# Reading a Nanobody Interface, One Mutant at a Time

The target is a hydrolase; the chain shown may be one domain of it. The binder is a nanobody, a single antibody domain that touches its target mostly through three loops, CDR1, CDR2 and CDR3.

Target sequence: MIYCFDIDGTICTLTFNSSYEKAQPFPEMLKKINSLYDEGHRIIFFTARGCTSGIDHTDLTLRQLEEWGVKYHELIMNRKPHYDLLVDDKAINVEDFKRATGLK

Starting nanobody: QVQLQESGGGLVQAGGSLRLSCAASGRTENIYREAWFRQTPGKEREFVAAIRLNTGNALYADSVKGRLTISRGNAKNTVSLQMNVLKPDDTAVYYCAAYYFEGNLVETYWGQGTQVTVSS

In silico complex, binder last:
């Protein structure tokens, strides 16, 4: 399969005032993503970081993904609009994904 | 479309040195960042070092600061990892990664790895 994951609130904590450098990883989610990668699934990260502010967070985001040890094929920056709610036929909420995959 | 080949692994005694190289081939024109990772059996892959190729700016994991140095290699499209004062805990398969940039997209490419073994 091809999985597309958000970053903030999905694989790491939300931060105050877009202080993304303070984000803390969710180790069990990262381990699950790595297992999907190792099973041959394609992993995409799609983030809204910098979309409202216009600040380019690519270097910071790459460093964090490196330090967190998560495996992925693509990172998409600066294309995801800011929104309050996504309605889509191919979407799952993080909490429902955790239940479906046995995560806490 | 990008292929990476690691070299320079082997067996070395504790306190010794080793130099790894990563050669990129294929469509290399938009590779602006390269990194080294390592993995021991049964553990998750661990970040070691990264370099931004256009500036030479380097980033290191805390566990390797002061002992390992990432740099651009002498040959075109190569990156080197100089490993000094090696410890048994540095024993792992070392993987090179390259980051291909295309507009808002960053694609990752991986080598097959090279074994480093540090004996006590």
């Amino acid at each position: 399969m091809i999985y597309c994951f958000d970053i903030d609130g999905t694989i790491c904590t939300l931060t105050f005032n877009s202080s993304y450098e303070k984000a803390q990883p969710f180790p069990e989610m990262l381990k699950k993503i790595n297992s999907l990668y190792d099973e041959g699934h394609r992993i995409i990260f799609f983030t809204a970081r910098g979309c409202t502010s216009g600040i380019d967070h690519t270097d910071l985001t790459l460093r964090q993904l490196e330090e967190w040890g998560v495996k992925y094929h693509e990172l998409i920056m600066n294309r995801k609009p800011h929104y309050d709610l996504l309605v889509d036929d191919k979407a799952i909420n993080v909490e429902d994904f955790k239940r479906a995959t046995g995560l806490k | 479309q990008v292929q990476l080949q690691e070299s320079g692994g082997g067996l070395v005694q504790a306190g010794g040195s080793l130099r790894l190289s990563c050669a990129a081939s294929g469509r290399t024109e938009n590779i602006y960042r390269e990194a080294w990772f390592r993995q021991t059996p049964g553990k998750e892959r661990e970040f070691v070092a990264a370099i931004r190729l256009n500036t030479g700016n380097a980033l290191y994991a805390d566990s390797v600061k002061g002992r390992l140095t990432i740099s651009r290699g002498n040959a075109k499209n190569t990156v080197s990892l100089q490993m000094n004062v090696l410890k048994p805990d540095d024993t792992a398969v070392y993987y090179c990664a390259a980051y291909y940039f295309e507009g808002n997209l960053v694609e990752t490419y991986w080598g097959q790895g090279t074994q480093v073994t540090v004996s006590s």

Every structure and every outcome below comes from a model's prediction, not from an experiment. Residues are numbered sequentially along each chain.

How does the starting design sit? In the model, CDR3 lies along the target's stretch from Y72 to R79. The backbones of binder N104, V106 and T108 hydrogen-bond with target M77, L75 and H73. Beside this, binder Y99 and F101 rest on target L62, and Y99 also hydrogen-bonds to target E66. From CDR1, binder R33 forms a salt bridge with E66. From CDR2, binder R52 pairs with target D59 and binder L59 lies against target R63. One spot looks uneasy: binder E107 sits near target E74, negative beside negative.

Each mutant below starts from the working design, the best so far. Try to guess each answer before reading on.

## L59→Y

Does L59→Y in CDR2 improve binding to the target?

Yes, the prediction improves, and Y59 joins the working design. The old leucine packs against target R63. The tyrosine keeps that packing and adds a hydrogen bond to target E66, while binder R33 gains a salt bridge with target D59. A likely reason is that tyrosine offers a polar hydroxyl as well as a broad ring, and leucine has only the greasy part.

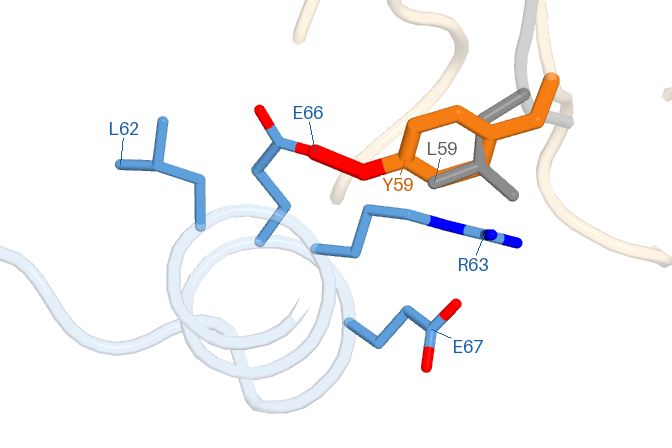
L59→Y, with the old side chain in gray, the new one in orange and target residues L62, R63, E66 and E67 in blue. Throughout, dashed lines are the polar contacts of just the one model drawn; the text goes by what most predictions agree on, which may be fewer bonds.

## R52→M, Y99→W and T108→S

Does combining R52→M in CDR2 with Y99→W and T108→S in CDR3 weaken the interaction between the binder and the target?

Yes, it is predicted to weaken it greatly, so the working design stays. Before the change, R52 sits only at the edge of target D59. Y99 packs on target L62 and E66 and hydrogen-bonds to E66. T108 packs on target Y72, and its side chain hydrogen-bonds to the backbone of Y72 and H73. For the mutant, the model cannot settle on a reliable placement, so there are no new contacts to compare. Tryptophan's extra bulk at 99 may be part of the trouble, but the substitutions came together and none can be singled out.

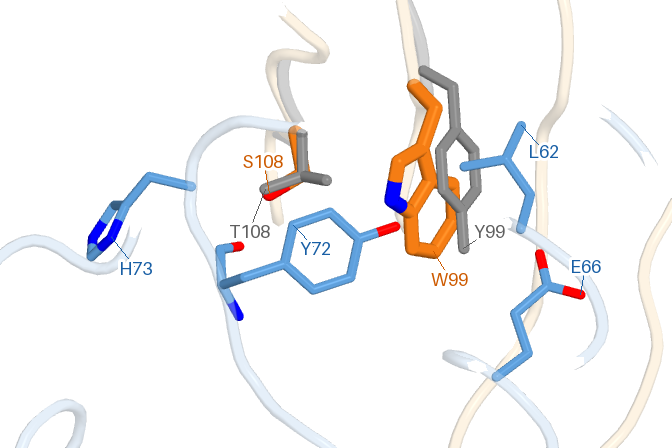
Y99→W and T108→S laid onto the earlier design's pose, near target residues L62, E66, Y72 and H73.

## Y59→L and E107→T

What happens to binding if we go with Y59→L in CDR2 and E107→T in CDR3?

It is predicted to get weaker, and the working design is unchanged. L59 still packs on target R63 but loses the hydrogen bond to E66, and binder R33 loses its salt bridge with D59. At 107, threonine removes the negative charge near target E74 but makes only marginal contact there. The loss of tyrosine's hydroxyl probably matters, since L59→Y alone was favorable. The share owed to E107→T stays unknown.

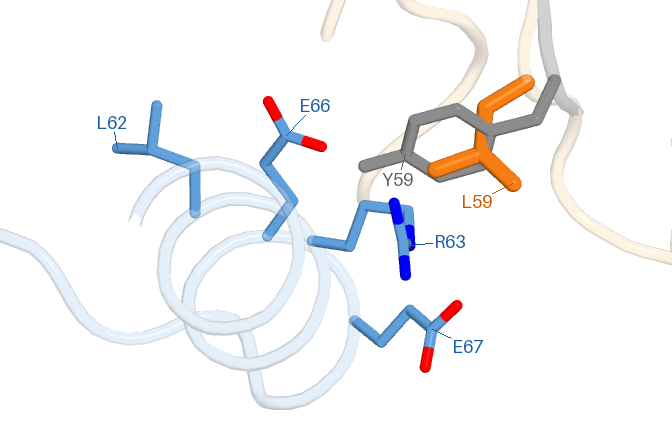
Y59→L beside target residues L62, R63, E66 and E67.

## A50→P, Y59→W and F101→D

Verdict on A50→P and Y59→W in CDR2 together with F101→D in CDR3?

Detrimental by a wide margin, according to the model; the working design stands. A50 lies at the fringe of target E66, Y59 packs on R63 and hydrogen-bonds to E66, and F101 packs on L62. Once all are replaced, no trustworthy arrangement emerges. Aspartate puts a negative charge where a nonpolar ring met nonpolar L62, which may contribute, though the mutant cannot separate the effects.

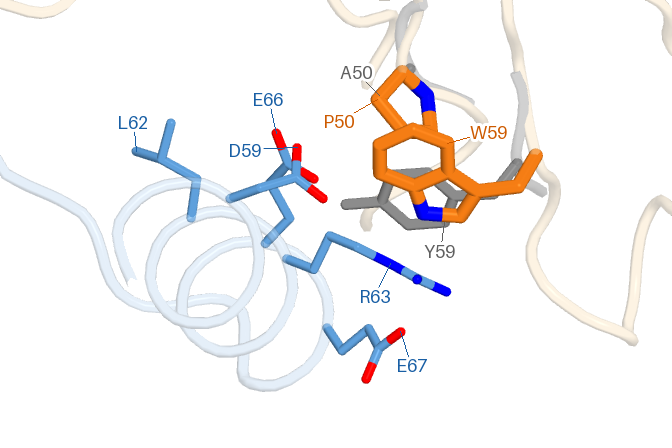
Y59→W and A50→P laid onto the earlier design's pose, near target residues D59, L62, R63, E66 and E67.

## L105→R

I need a binder at least as good as the working design. Does L105→R in CDR3 clear that bar?

Yes, it is predicted to match it, but not to beat it, so L105 stays for now. The leucine packs on target E74. The arginine keeps that packing and adds a salt bridge to the same residue. Positive beside negative is sensible chemistry, yet the contacts don't show why the extra bridge brings no visible gain.

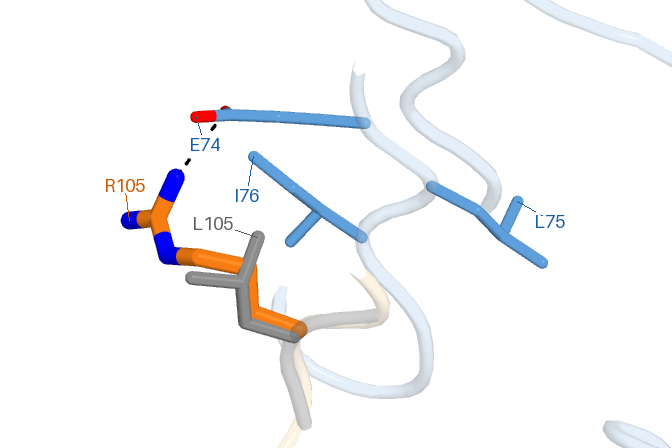
L105→R beside target residues E74, L75 and I76.

## R52→K, N104→H and L105→R

Does R52→K in CDR2 with N104→H and L105→R in CDR3 improve binding?

Yes, the predicted binding improves, and all of these substitutions enter the working design. K52 remains at the edge of target D59, much as R52 was. R105 again bridges to E74. At 104, the backbone hydrogen bond with target M77 survives and the side chain stays against N78 and R79, while histidine's side chain adds a hydrogen bond to M77's backbone. Since L105→R alone made little difference, that new polar contact is a plausible source of the gain, though the combination itself may be what counts.

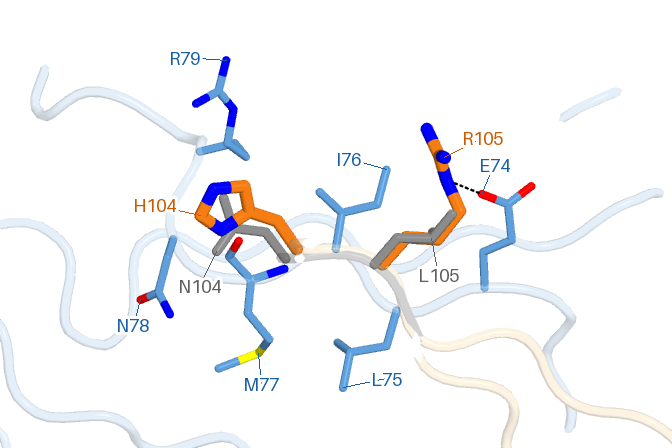
N104→H and L105→R beside target residues E74, L75, I76, M77, N78 and R79.

## Y59→R and Y99→H

Does Y59→R in CDR2 with Y99→H in CDR3 weaken the interaction?

Yes, the model expects a severe loss, and neither substitution is kept. In the working design Y59 packs on target R63, while Y99 packs on L62 and E66 and hydrogen-bonds to E66. The mutant gives no dependable placement. Arginine at 59 would bring a positive charge toward the positive R63, a likely source of repulsion, but Y99→H changed at the same time.

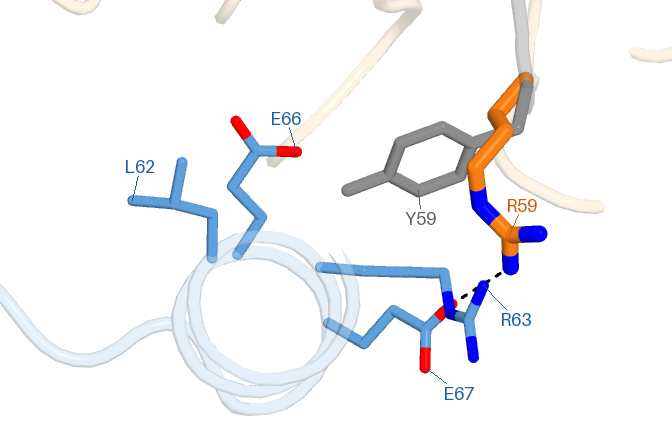
Y59→R beside target residues L62, R63, E66 and E67.

## E107→L and T108→L

What happens to binding if we go with E107→L and T108→L, neighbors in CDR3?

It improves, the model predicts, and both leucines are carried forward. L107 now packs on target E74, where E107 had set like charges side by side. L108 gives up threonine's side-chain hydrogen bonds to the backbone of Y72 and H73, but still packs on Y72 and keeps its own backbone bond with H73. Elsewhere, binder E44 gains a salt bridge with target K71, and H104's side chain reaches the backbone of N78. Relief of the repulsion at E74 probably helps, though the leucines were not tested apart.

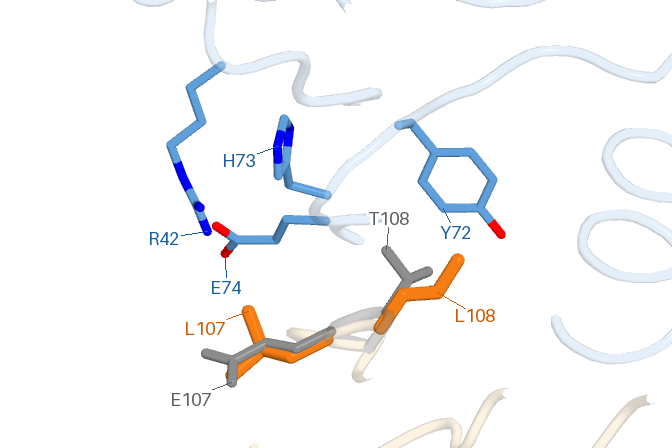
T108→L and E107→L beside target residues R42, Y72, H73 and E74.

## K52→R, Y59→F and L108→M

Verdict on K52→R and Y59→F in CDR2 with L108→M in CDR3?

Detrimental, in the model's view, so the working design holds. There are gains: R52 forms a salt bridge with target D59, and M108 packs on H73 as well as Y72. But F59, still against R63, loses the hydrogen bond that Y59 made to D59. Binder R33 also loses its bridge to D59, and H104 its bond to N78's backbone. Phenylalanine lacks tyrosine's hydroxyl, which may explain part of the decline.

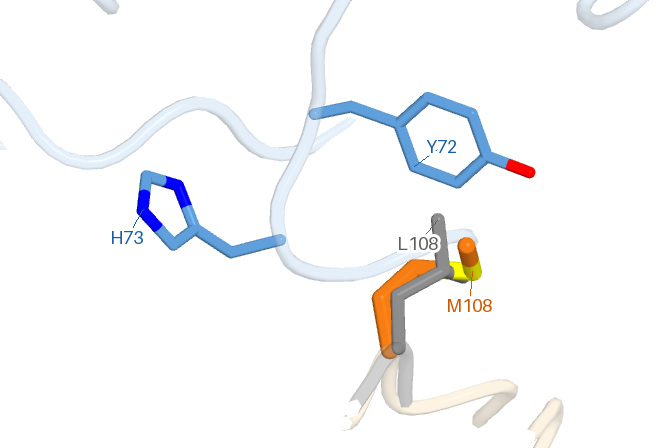
L108→M beside target residues Y72 and H73.

## R33→K and Y100→G

I need a binder at least as good as the working design. Does R33→K in CDR1 with Y100→G in CDR3 clear that bar?

No, it is predicted to fall short, and the working design remains. R33 bridges to both D59 and E66 and packs on L62; K33 keeps only the bridge to E66. Y100 has no steady contact with the target, and neither does G100. Y59 turns to E66, while H104 loses its bond to N78's backbone. Lysine's smaller charged group may serve the paired acids less well, but this mutant alone cannot prove it.

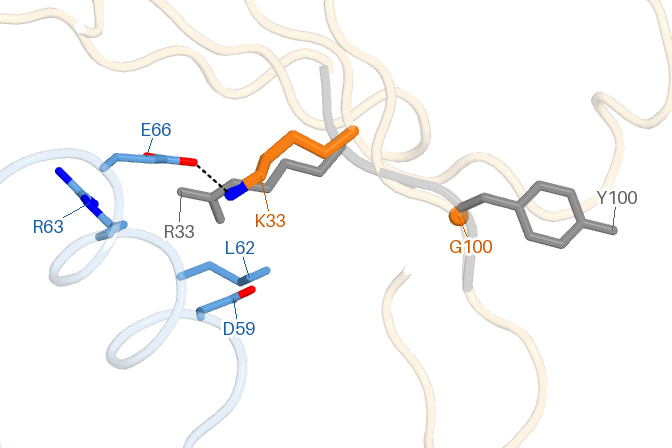
R33→K and Y100→G, with target residues D59, L62, R63 and E66.

## L107→P

Does L107→P in CDR3 improve binding?

No, the prediction becomes far worse, and L107 stays. The leucine packs on target E74; with proline, the model finds no placement it can trust. This substitution came alone, so the drop belongs to it. Proline's rigid ring probably disturbs a stretch whose neighbors, V106 and L108, pair with the target through their backbones.

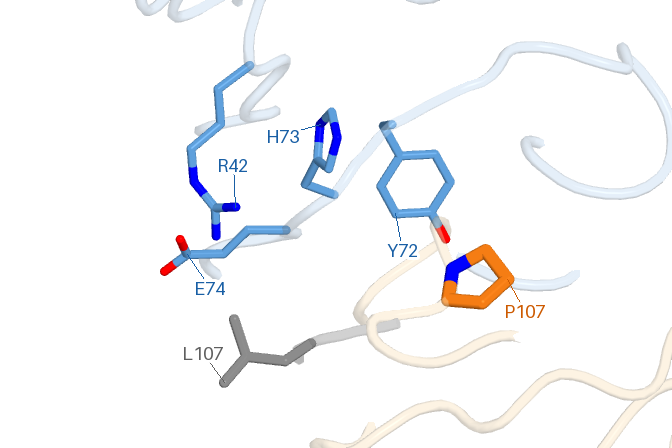
L107→P laid onto the earlier design's pose, near target residues R42, Y72, H73 and E74.

## Y100→G

Does Y100→G in CDR3, now on its own, weaken the interaction?

No, the interaction is predicted to be essentially unaffected, and the working design keeps Y100. Neither tyrosine nor glycine steadily touches the target, which fits the flat result. Nearby, F101 and V106 pack on target L62. This also casts light on R33→K with Y100→G: the glycine alone does not account for that decline, so suspicion shifts to the lysine or to the pairing.

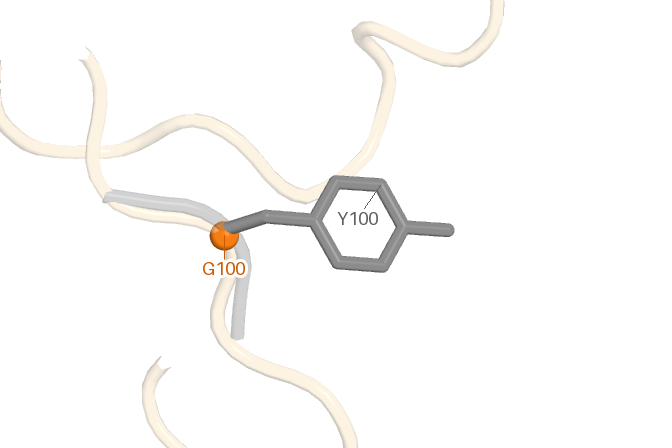
Y100→G, where no target residue is close enough to be drawn.

## Y59→H, Y99→W and F101→Y

What happens to binding if we go with Y59→H in CDR2 plus Y99→W and F101→Y in CDR3?

It gets much weaker, the model predicts, and nothing is carried forward. Yet many contacts survive. H59 packs on target R63 and hydrogen-bonds to E66 instead of D59. W99 packs on L62 and E66, but its hydrogen bond goes to Y72 instead of E66. Y101 packs on T58, where F101 made only glancing contact. These contacts do not explain so large a fall.

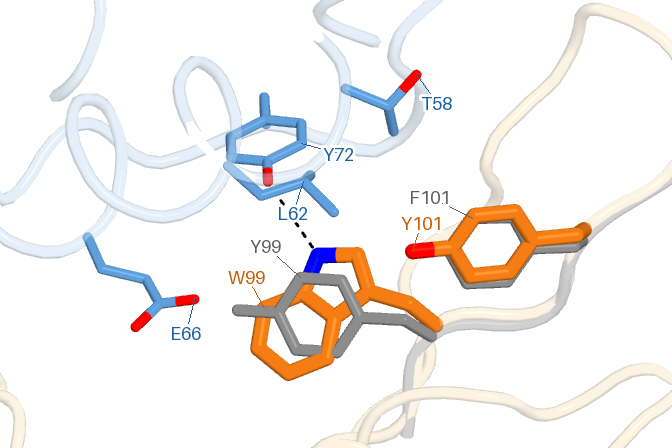
Y99→W and F101→Y beside target residues T58, L62, E66 and Y72.

## R33→K and F101→R

Verdict on R33→K in CDR1 with F101→R in CDR3?

Neutral, by the model's estimate, so the working design is left as it is. K33 keeps the salt bridge to target E66 but loses the one to D59 and the packing on L62. R101 gains a salt bridge with D56 and both packs on and hydrogen-bonds to T58. The new pairing of opposite charges may offset what the lysine gives up.

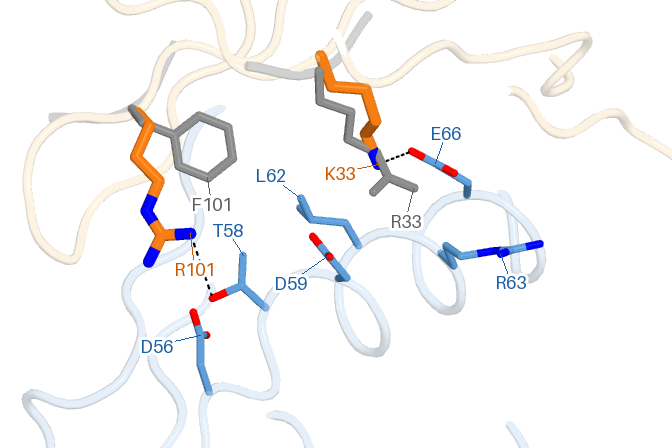
R33→K and F101→R beside target residues D56, T58, D59, L62, R63 and E66.

## Y99→W, R105→H and L107→D

I need a binder at least as good as the working design. Does the CDR3 mutant with Y99→W, R105→H and L107→D clear that bar?

No, it is expected to fall far short, and the working design stays. Y99 packs on target L62 and hydrogen-bonds to E66, R105 bridges to E74, and L107 packs on E74. The mutant has no reliable placement. D107 would return a negative charge to the neighborhood of E74, a likely handicap, though the other substitutions may share the blame.

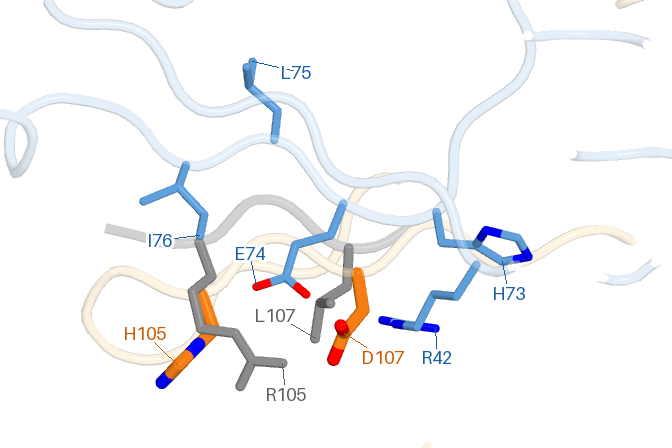
R105→H and L107→D laid onto the earlier design's pose, near target residues R42, H73, E74, L75 and I76.

## Y59→E, H104→F and L108→V

Does Y59→E in CDR2 with H104→F and L108→V in CDR3 improve binding?

No, the model predicts that it makes binding worse, and the working design is kept. E59 gains a salt bridge with target R63 but sits near the like-charged E66. F104 keeps its backbone bond with M77 and its packing on N78 and R79, but loses the side-chain hydrogen bonds to the backbone of M77 and N78, which phenylalanine cannot make. V108 still packs on Y72 and gains H73. R33's bridge to D59 and E44's to K71 disappear too. No single substitution can be held responsible.

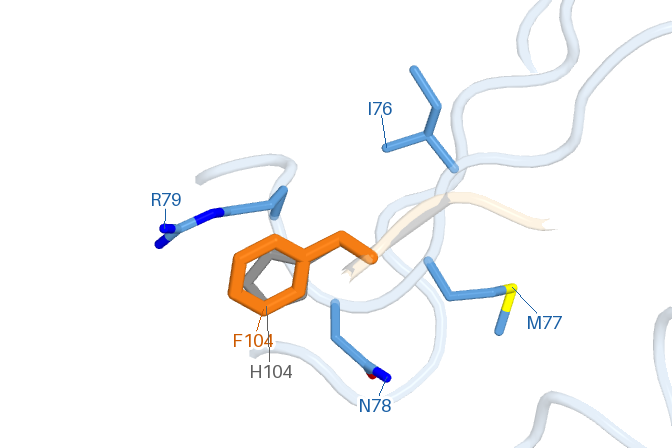
H104→F beside target residues I76, M77, N78 and R79.

## The design that remains

The overall best is the mutant that brought in E107→L and T108→L. Relative to the start it carries R52→K, L59→Y, N104→H, L105→R, E107→L and T108→L. It is predicted to be far better than the starting design, with a confidently modelled interface.

Final nanobody: QVQLQESGGGLVQAGGSLRLSCAASGRTENIYREAWFRQTPGKEREFVAAIKLNTGNAYYADSVKGRLTISRGNAKNTVSLQMNVLKPDDTAVYYCAAYYFEGHRVLLYWGQGTQVTVSS

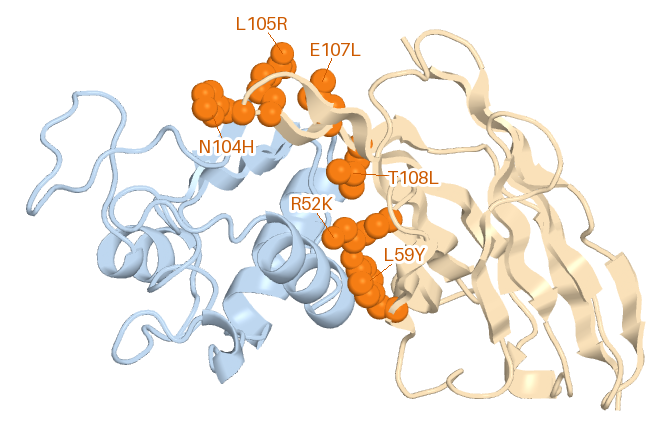
The whole final complex, with the target in pale blue, the binder in pale orange and the side chains that differ from the start as orange spheres.

## What this target wants from a binder

The predictions favor a CDR3 that runs along target H73 to M77, with backbone pairing at binder positions 104, 106 and 108. At 104, a side chain that can hydrogen-bond, such as histidine, looks useful. At 105, arginine suits the negative E74, though alone it only equaled leucine. At 107, leucine is favored; proline is the clearest thing to avoid, and acidic residues look risky so near E74. At 108, leucine came with a gain, but its own share is unknown.

Around the target's acidic D59 and E66, the predictions favor arginine at 33, with some doubt, since lysine broke even when paired with F101→R. They favor tyrosine at 59, which combines packing on R63 with a polar hydroxyl, and tyrosine at 99. Every mutant that replaced Y99 fared far worse, though always alongside other changes. Position 100 appears free to vary. Whether any of these designs truly binds remains unknown.